Designing a nanobody against Cas2

The starting design is a nanobody modelled against a mostly helical surface of the bacterial CRISPR-associated endoribonuclease Cas2. All structures and binding effects here are computed, not measured.

Starting design: QVQLVESGGGLVQAGGSLRLSCAASGYTDSIFLMGWFRQAPGKEREGVAAMFTDIDEALYADSVKGRFTISRDKGKNTVYLQMDSLKPEDTATYYCAALLSRSRSGNLNQWGQGTQVTVSS

Target: MPMTVVVTRDVADRYRGFLASVMPEVAPGVYVSPEVSRAVRERIWTVLSDWWATMPGGSVVMSWRDGTSAGGLGLAMLGTPPVELADLDGVLVVRRKASTPPVL

Modelled complex:
Amino acid sequence: MPMTVVVTRDVADRYRGFLASVMPEVAPGVYVSPEVSRAVRERIWTVLSDWWATMPGGSVVMSWRDGTSAGGLGLAMLGTPPVELADLDGVLVVRRKASTPPVL
Amino acid sequence: QVQLVESGGGLVQAGGSLRLSCAASGYTDSIFLMGWFRQAPGKEREGVAAMFTDIDEALYADSVKGRFTISRDKGKNTVYLQMDSLKPEDTATYYCAALLSRSRSGNLNQWGQGTQVTVSS
Repeated sequence: MPMTVVVTRDVADRYRGFLASVMPEVAPGVYVSPEVSRAVRERIWTVLSDWWATMPGGSVVMSWRDGTSAGGLGLAMLGTPPVELADLDGVLVVRRKASTPPVL
Repeated sequence: QVQLVESGGGLVQAGGSLRLSCAASGYTDSIFLMGWFRQAPGKEREGVAAMFTDIDEALYADSVKGRFTISRDKGKNTVYLQMDSLKPEDTATYYCAALLSRSRSGNLNQWGQGTQVTVSS
């Protein structure tokens, strides 16, 4: 199974308690497992998303290898990330969100 | 308000087997994950096995893979832990745990009282 990574920052304790129950915590707020199937990964994300609807705060990023998407990167996020994803000629790239045009 | 009751612990010789049971009662509709944790004296609590209530897949700690099997009764909020090929290092207090999708108290972790498993060499 491909590696799944979840990184949390400043989230309510329930997030970290749940993630520790289903994935090894390799550093504070960082969870990594090669044992998470697609079905389990999707269920984990549903739990996090449902909690976010009533207890937002901080950020959560989940990353996995997705052989069916351009660039092979699966990515899901909760919170106010400073970045967004863009497709640039078939390559998935990360772009910072800004209130003013970026200086090139 | 979920109550968890473990049973099936005891003393067994190395190489033996035990089956733990955990029955959930009360407001069980919000339970989405049930599983087992263990803690030996002087050690940190560790996860052993877990199972989501709506998919037929289980998660295991590496140390018990191939020896322990978690299962559930589809018609009930009861989970079992079949422990085979037991080793002295499996000696611990075993706790059933349930995670709830919603809780008015903000506490989503429900725990049983624990049951002792002792494996003699």

Numbering is sequential along each chain, not by an antibody scheme, and residues belong to the binder unless marked as the target's. F32, L33, F52 and L99, drawn from all three CDR loops, gather around target F18. In CDR2, I55 and L59 rest on target V40, D54 forms a salt bridge with target R43, and E57 hydrogen-bonds to target S37. L108 in CDR3 lies against target R14 and W51.

1. Problem: What happens when CDR3 takes R102→S, R104→S and L108→Y? Solution: The design ranks far better and becomes the parent. Neither arginine had a lasting contact, and both serines graze target R14. Y108 trades leucine's contacts with target R14 and W51 for target S21, while the S101 backbone gains a hydrogen bond to target R14. Removing positive charge near that arginine may help, though no substitution is tested alone.

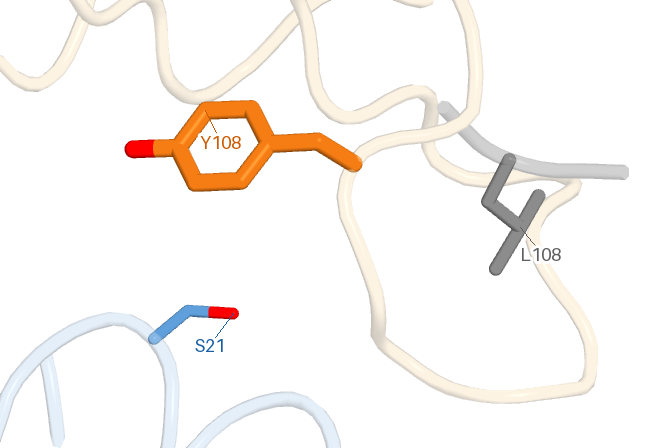
L108→Y beside target S21, with the old binder laid onto the new pose, the old side chain gray, the new orange and the target blue. Each close-up shows one of several predicted models, with close polar atoms joined by dashes; a bond that most other predictions lack is treated as absent in the text.

2. Problem: How do A50→M and I55→L in CDR2 fare with L99→F and G106→D in CDR3? Solution: They come out ahead in the prediction and are carried forward. M50 reaches target S21, which alanine did not, and F99 extends from target F18 to G17 and S21. L55 keeps target V40 and R43 but leaves target A39, and position 106 loses a backbone hydrogen bond to target F18. Fuller packing around target S21 plausibly outweighs these losses.

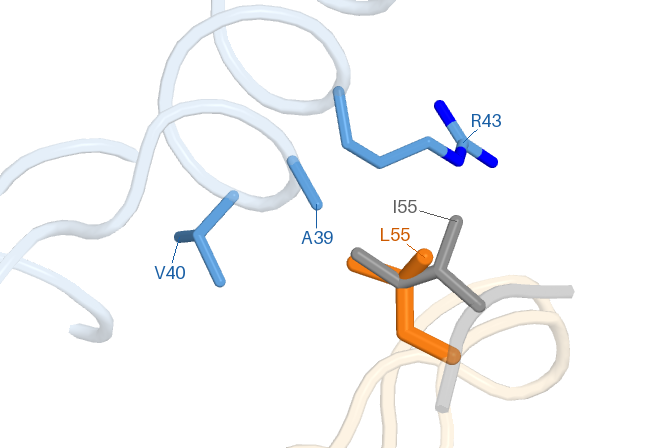
I55→L with target A39, V40 and R43.

3. Problem: What follows from D54→E in CDR2 with S104→V and S105→G in CDR3? Solution: The design ranks lower, so the parent stays. E54 preserves the salt bridge to target R43, but position 104 loses its backbone hydrogen bond to target R14, and G105 leaves target M55. The cost may therefore lie in CDR3.

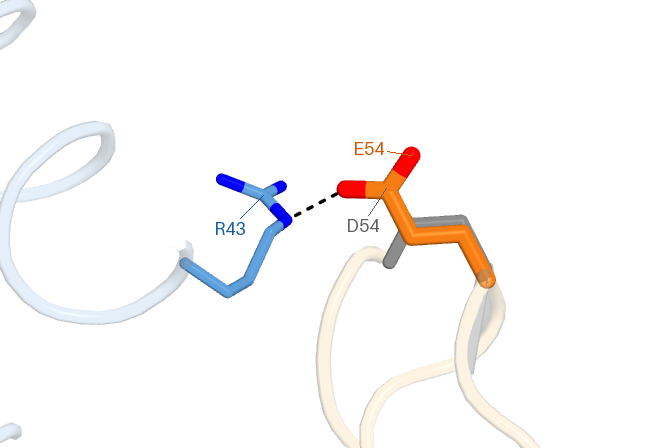
D54→E with target R43.

4. Problem: How does CDR2 respond to M50→Y and D54→Q? Solution: Predicted affinity falls sharply. The design cannot be placed reliably, so its contacts are unknown. Neutral glutamine cannot reproduce the salt bridge to target R43, and a rigid tyrosine may fit against target S21 less easily than methionine.

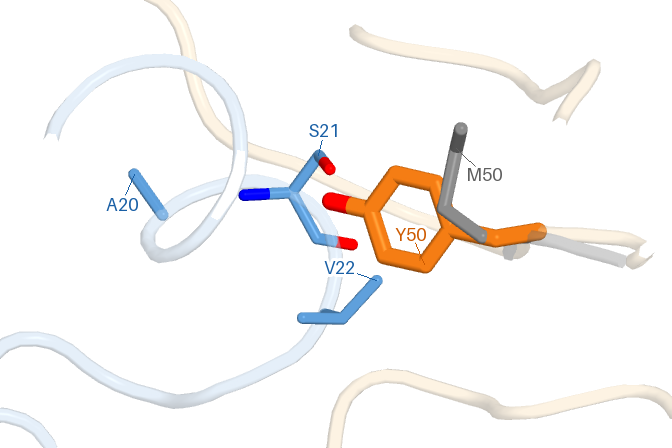
M50→Y laid onto the parent's pose, near target A20, S21 and V22.

5. Problem: What of M50→N, E57→T and L59→M in CDR2, plus S105→M in CDR3? Solution: This design ranks far worse. T57 lacks glutamate's hydrogen bond to target S37, and M59 keeps target V22 but loses target V40. New hydrogen bonds, from N50 to the backbone of target S21 and from the M105 backbone to target R14, apparently do not compensate.

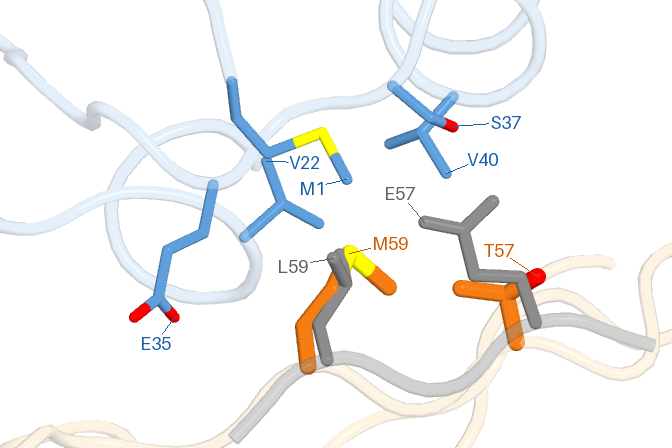
L59→M and E57→T with target V22, S37 and V40.

6. Problem: Where do F32→M in CDR1 and L55→F in CDR2 leave the design? Solution: It comes out far behind in the prediction. M32 still meets target F18, V47 and W51, and F55 adds target A39, so these contacts do not explain the drop. Methionine may be a poor replacement for a flat ring among aromatic neighbours, or F55 may be too bulky.

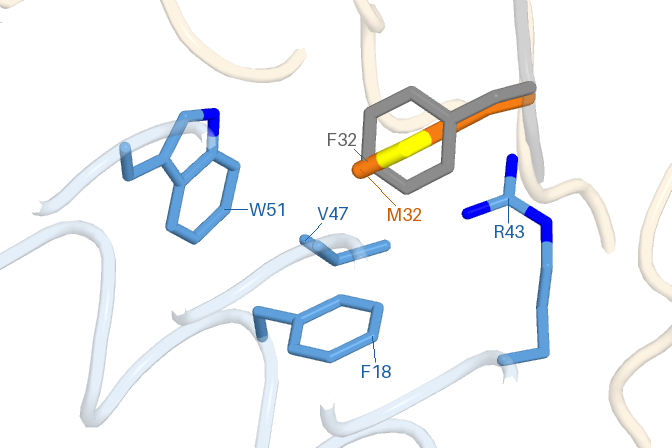
F32→M with target F18, V47 and W51.

7. Problem: What is the effect of L59→Y in CDR2 and Y108→L in CDR3? Solution: The pair is predicted to be strongly deleterious. Y59 retains target V22 and V40, but position 108 moves from target R14 to target D50, and the binder sits differently. F32 loses target F18 and W51, suggesting that a change at one site can disturb aromatic packing at another.

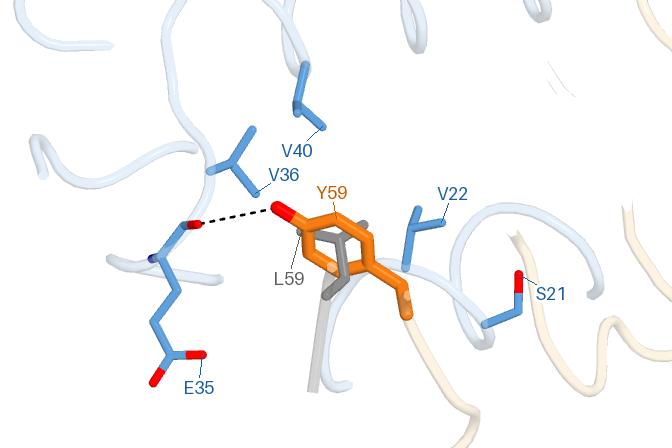
L59→Y with target V22, E35 and V40.

8. Problem: How do D54→N and E57→R in CDR2 combine with Y108→L in CDR3? Solution: The design ranks far lower, and no dependable pose emerges. In the parent, the two acids engage target R43 and S37, and Y108 lies on target R14. Removing both negative charges and adding a positive one probably suits the surroundings of target R43 poorly.

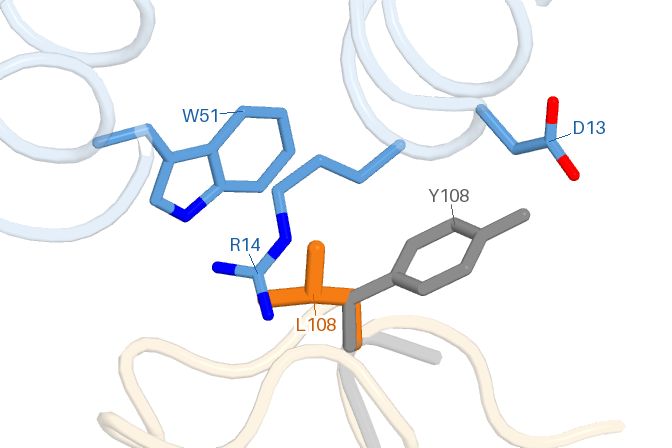
Y108→L laid onto the parent's pose, near target D13, R14 and W51.

9. Problem: What comes of F32→L in CDR1 with F99→R and S104→A in CDR3? Solution: Predicted affinity falls steeply. L32 keeps target V47 but loses target F18 and W51. R99 hydrogen-bonds to target G17 and S21 yet gives up packing against target F18, and A104 loses the backbone bond to target R14. The new polar contacts seem a poor trade for aromatic packing.

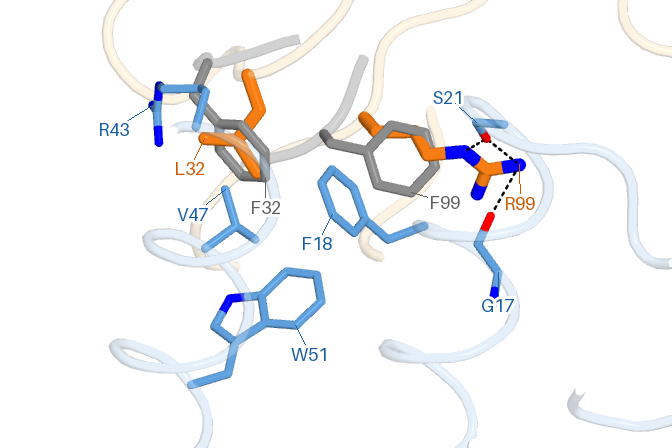
F32→L and F99→R with target G17, F18, S21, V47 and W51.

10. Problem: How do L33→M in CDR1 and N109→I in CDR3 compare with the parent? Solution: The design ranks higher and is the new parent. M33 touches target F18 and V22 as leucine did, and position 109 has no lasting contact either way. Elsewhere Y108 gains target W51, the backbone bond to target R14 passes from S104 to S105, and F52 and F99 lose some packing. These mixed changes offer no clear explanation.

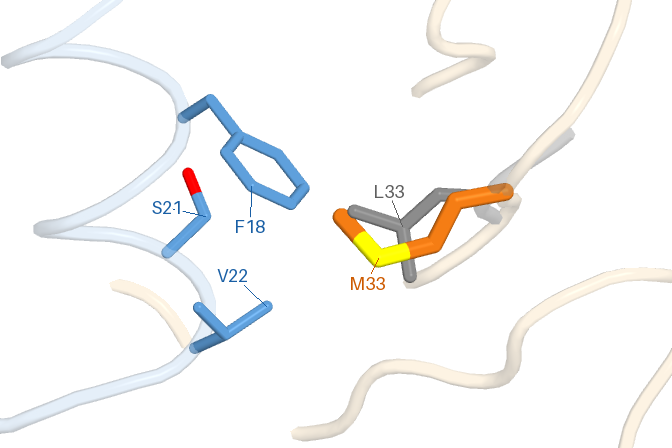
L33→M with target F18, S21 and V22.

11. Problem: What if F32→E, M50→T, E57→L and L100→W alter all three loops? Solution: The design ranks far worse, and its placement is uncertain. Glutamate would bring a charge to the hydrophobic patch of target F18, V47 and W51, a likely penalty. Leucine's side chain also cannot hydrogen-bond to target S37.

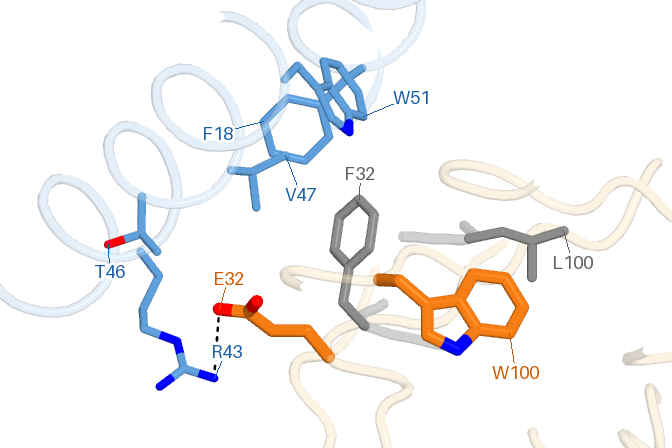
F32→E and L100→W with target F18, V47 and W51.

12. Problem: What do M50→W in CDR2 and S105→N in CDR3 do? Solution: They are predicted to be deleterious. W50 still rests on target S21, while N105 hydrogen-bonds to the backbone of target R14 and touches target M55, so neither shows an obvious defect. Framework D62 now approaches target E35, and repulsion between these acids may contribute.

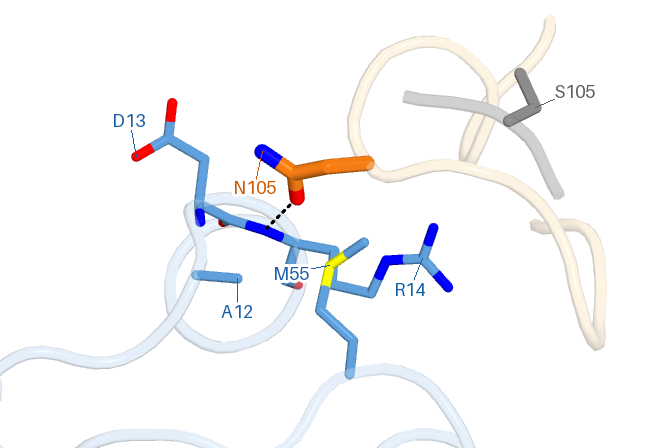
S105→N near target R14 and M55, with the old binder laid onto the new pose.

13. Problem: How does the parent take M50→S and L55→F in CDR2 with S102→T in CDR3? Solution: The result is far behind in the prediction. S50 replaces packing against target S21 with a hydrogen bond to its backbone. F55 loses target A39 and F52 loses target I44, while position 102 still only grazes target R14. Poorer nonpolar packing across CDR2 is a plausible cause.

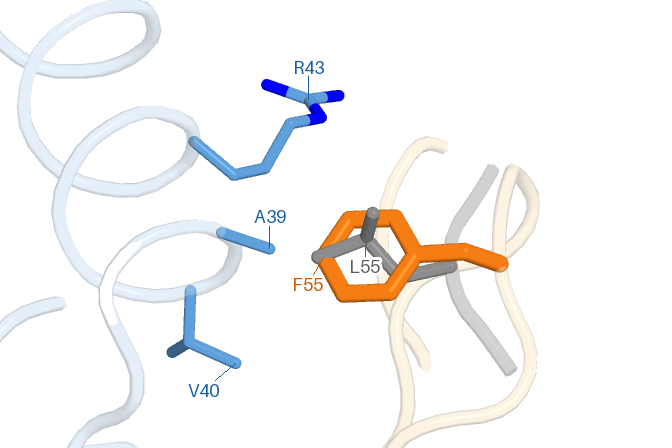
L55→F with target A39, V40 and R43.

14. Problem: What results from F52→V, L55→Y and L59→E in CDR2 with F99→A in CDR3? Solution: Predicted affinity falls a long way, with no trustworthy pose to inspect. Judging from the parent, two rings are removed from target F18, and a charge arrives beside target V22 and V40. Either could undermine the hydrophobic interface.

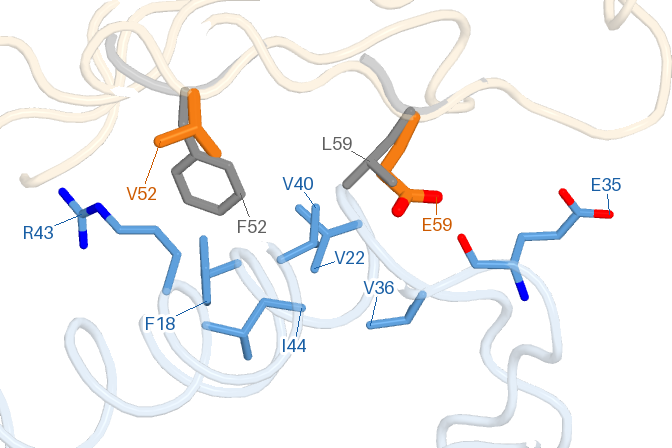
F52→V and L59→E laid onto the parent's pose, near target F18, V22, V40 and I44.

15. Problem: What about D54→E and E57→R, both in CDR2? Solution: The design ranks far lower, and the model settles on no reliable arrangement. E54 kept its salt bridge in design 3, so suspicion falls more on R57. It replaces the partner of target S37 and may repel target R43.

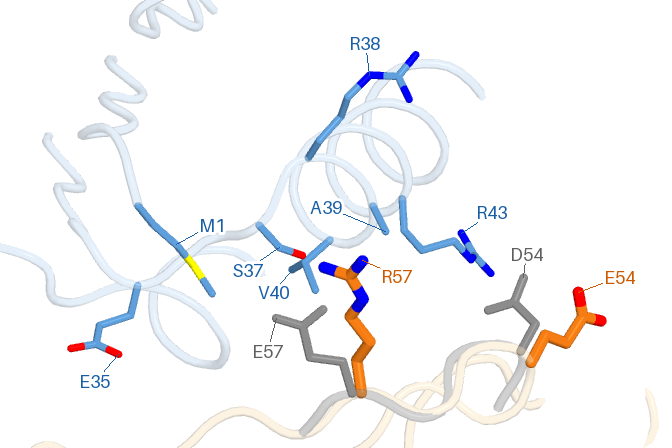
E57→R and D54→E laid onto the parent's pose, near target S37, R38 and R43.

16. Problem: Where do M33→L in CDR1, M50→A in CDR2, and S102→D and S104→R in CDR3 place the design? Solution: It ranks worse than the parent. L33 keeps target F18 and V22, while D102 and R104 only brush the target. A50 hardly reaches target S21, making lost methionine packing the most visible candidate for the cost.

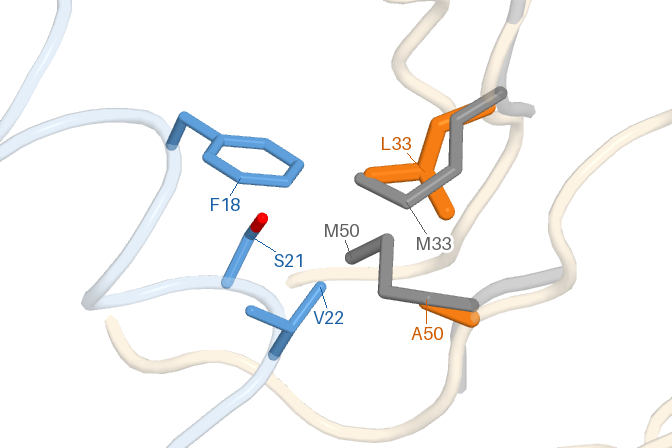
M33→L and M50→A with target F18, S21 and V22.

The best overall is design 10, which also carries the substitutions of designs 1 and 2. It ranks far better than the start, and its interface is predicted with confidence.

Final design: QVQLVESGGGLVQAGGSLRLSCAASGYTDSIFMMGWFRQAPGKEREGVAMMFTDLDEALYADSVKGRFTISRDKGKNTVYLQMDSLKPEDTATYYCAAFLSSSSSDNYIQWGQGTQVTVSS

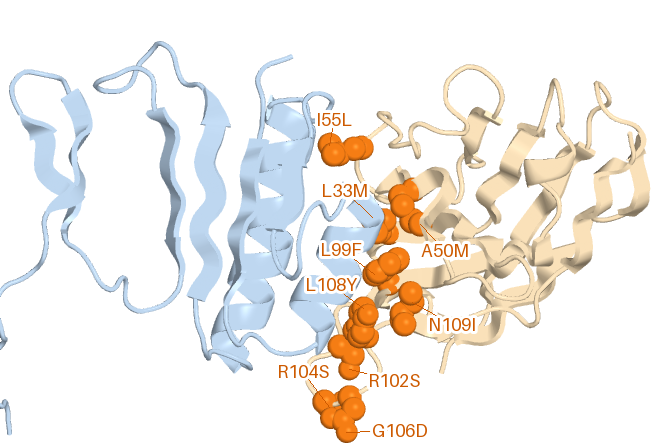
The final complex, with the target pale blue, the binder pale orange and the side chains that differ from the start as orange spheres.

The predictions favor a hydrophobic centre around target F18, though substitutions were always tested in groups, so each preference is an inference. That centre uses phenylalanines at 32, 52 and 99 and methionine at 33, with F32 also reaching target V47 and W51. Beside it, the favored choices are a flexible methionine at 50 against target S21, leucines at 55 and 59 over target V40, and tyrosine at 108 against target R14 and W51. At the polar edge, they are D54 for target R43, E57 for target S37, and small, neutral serines at 102, 104 and 105. The predictions disfavor designs that shrink or charge the central aromatics, put rings at 50, 55 or 59, shorten M50, or place arginine at 57.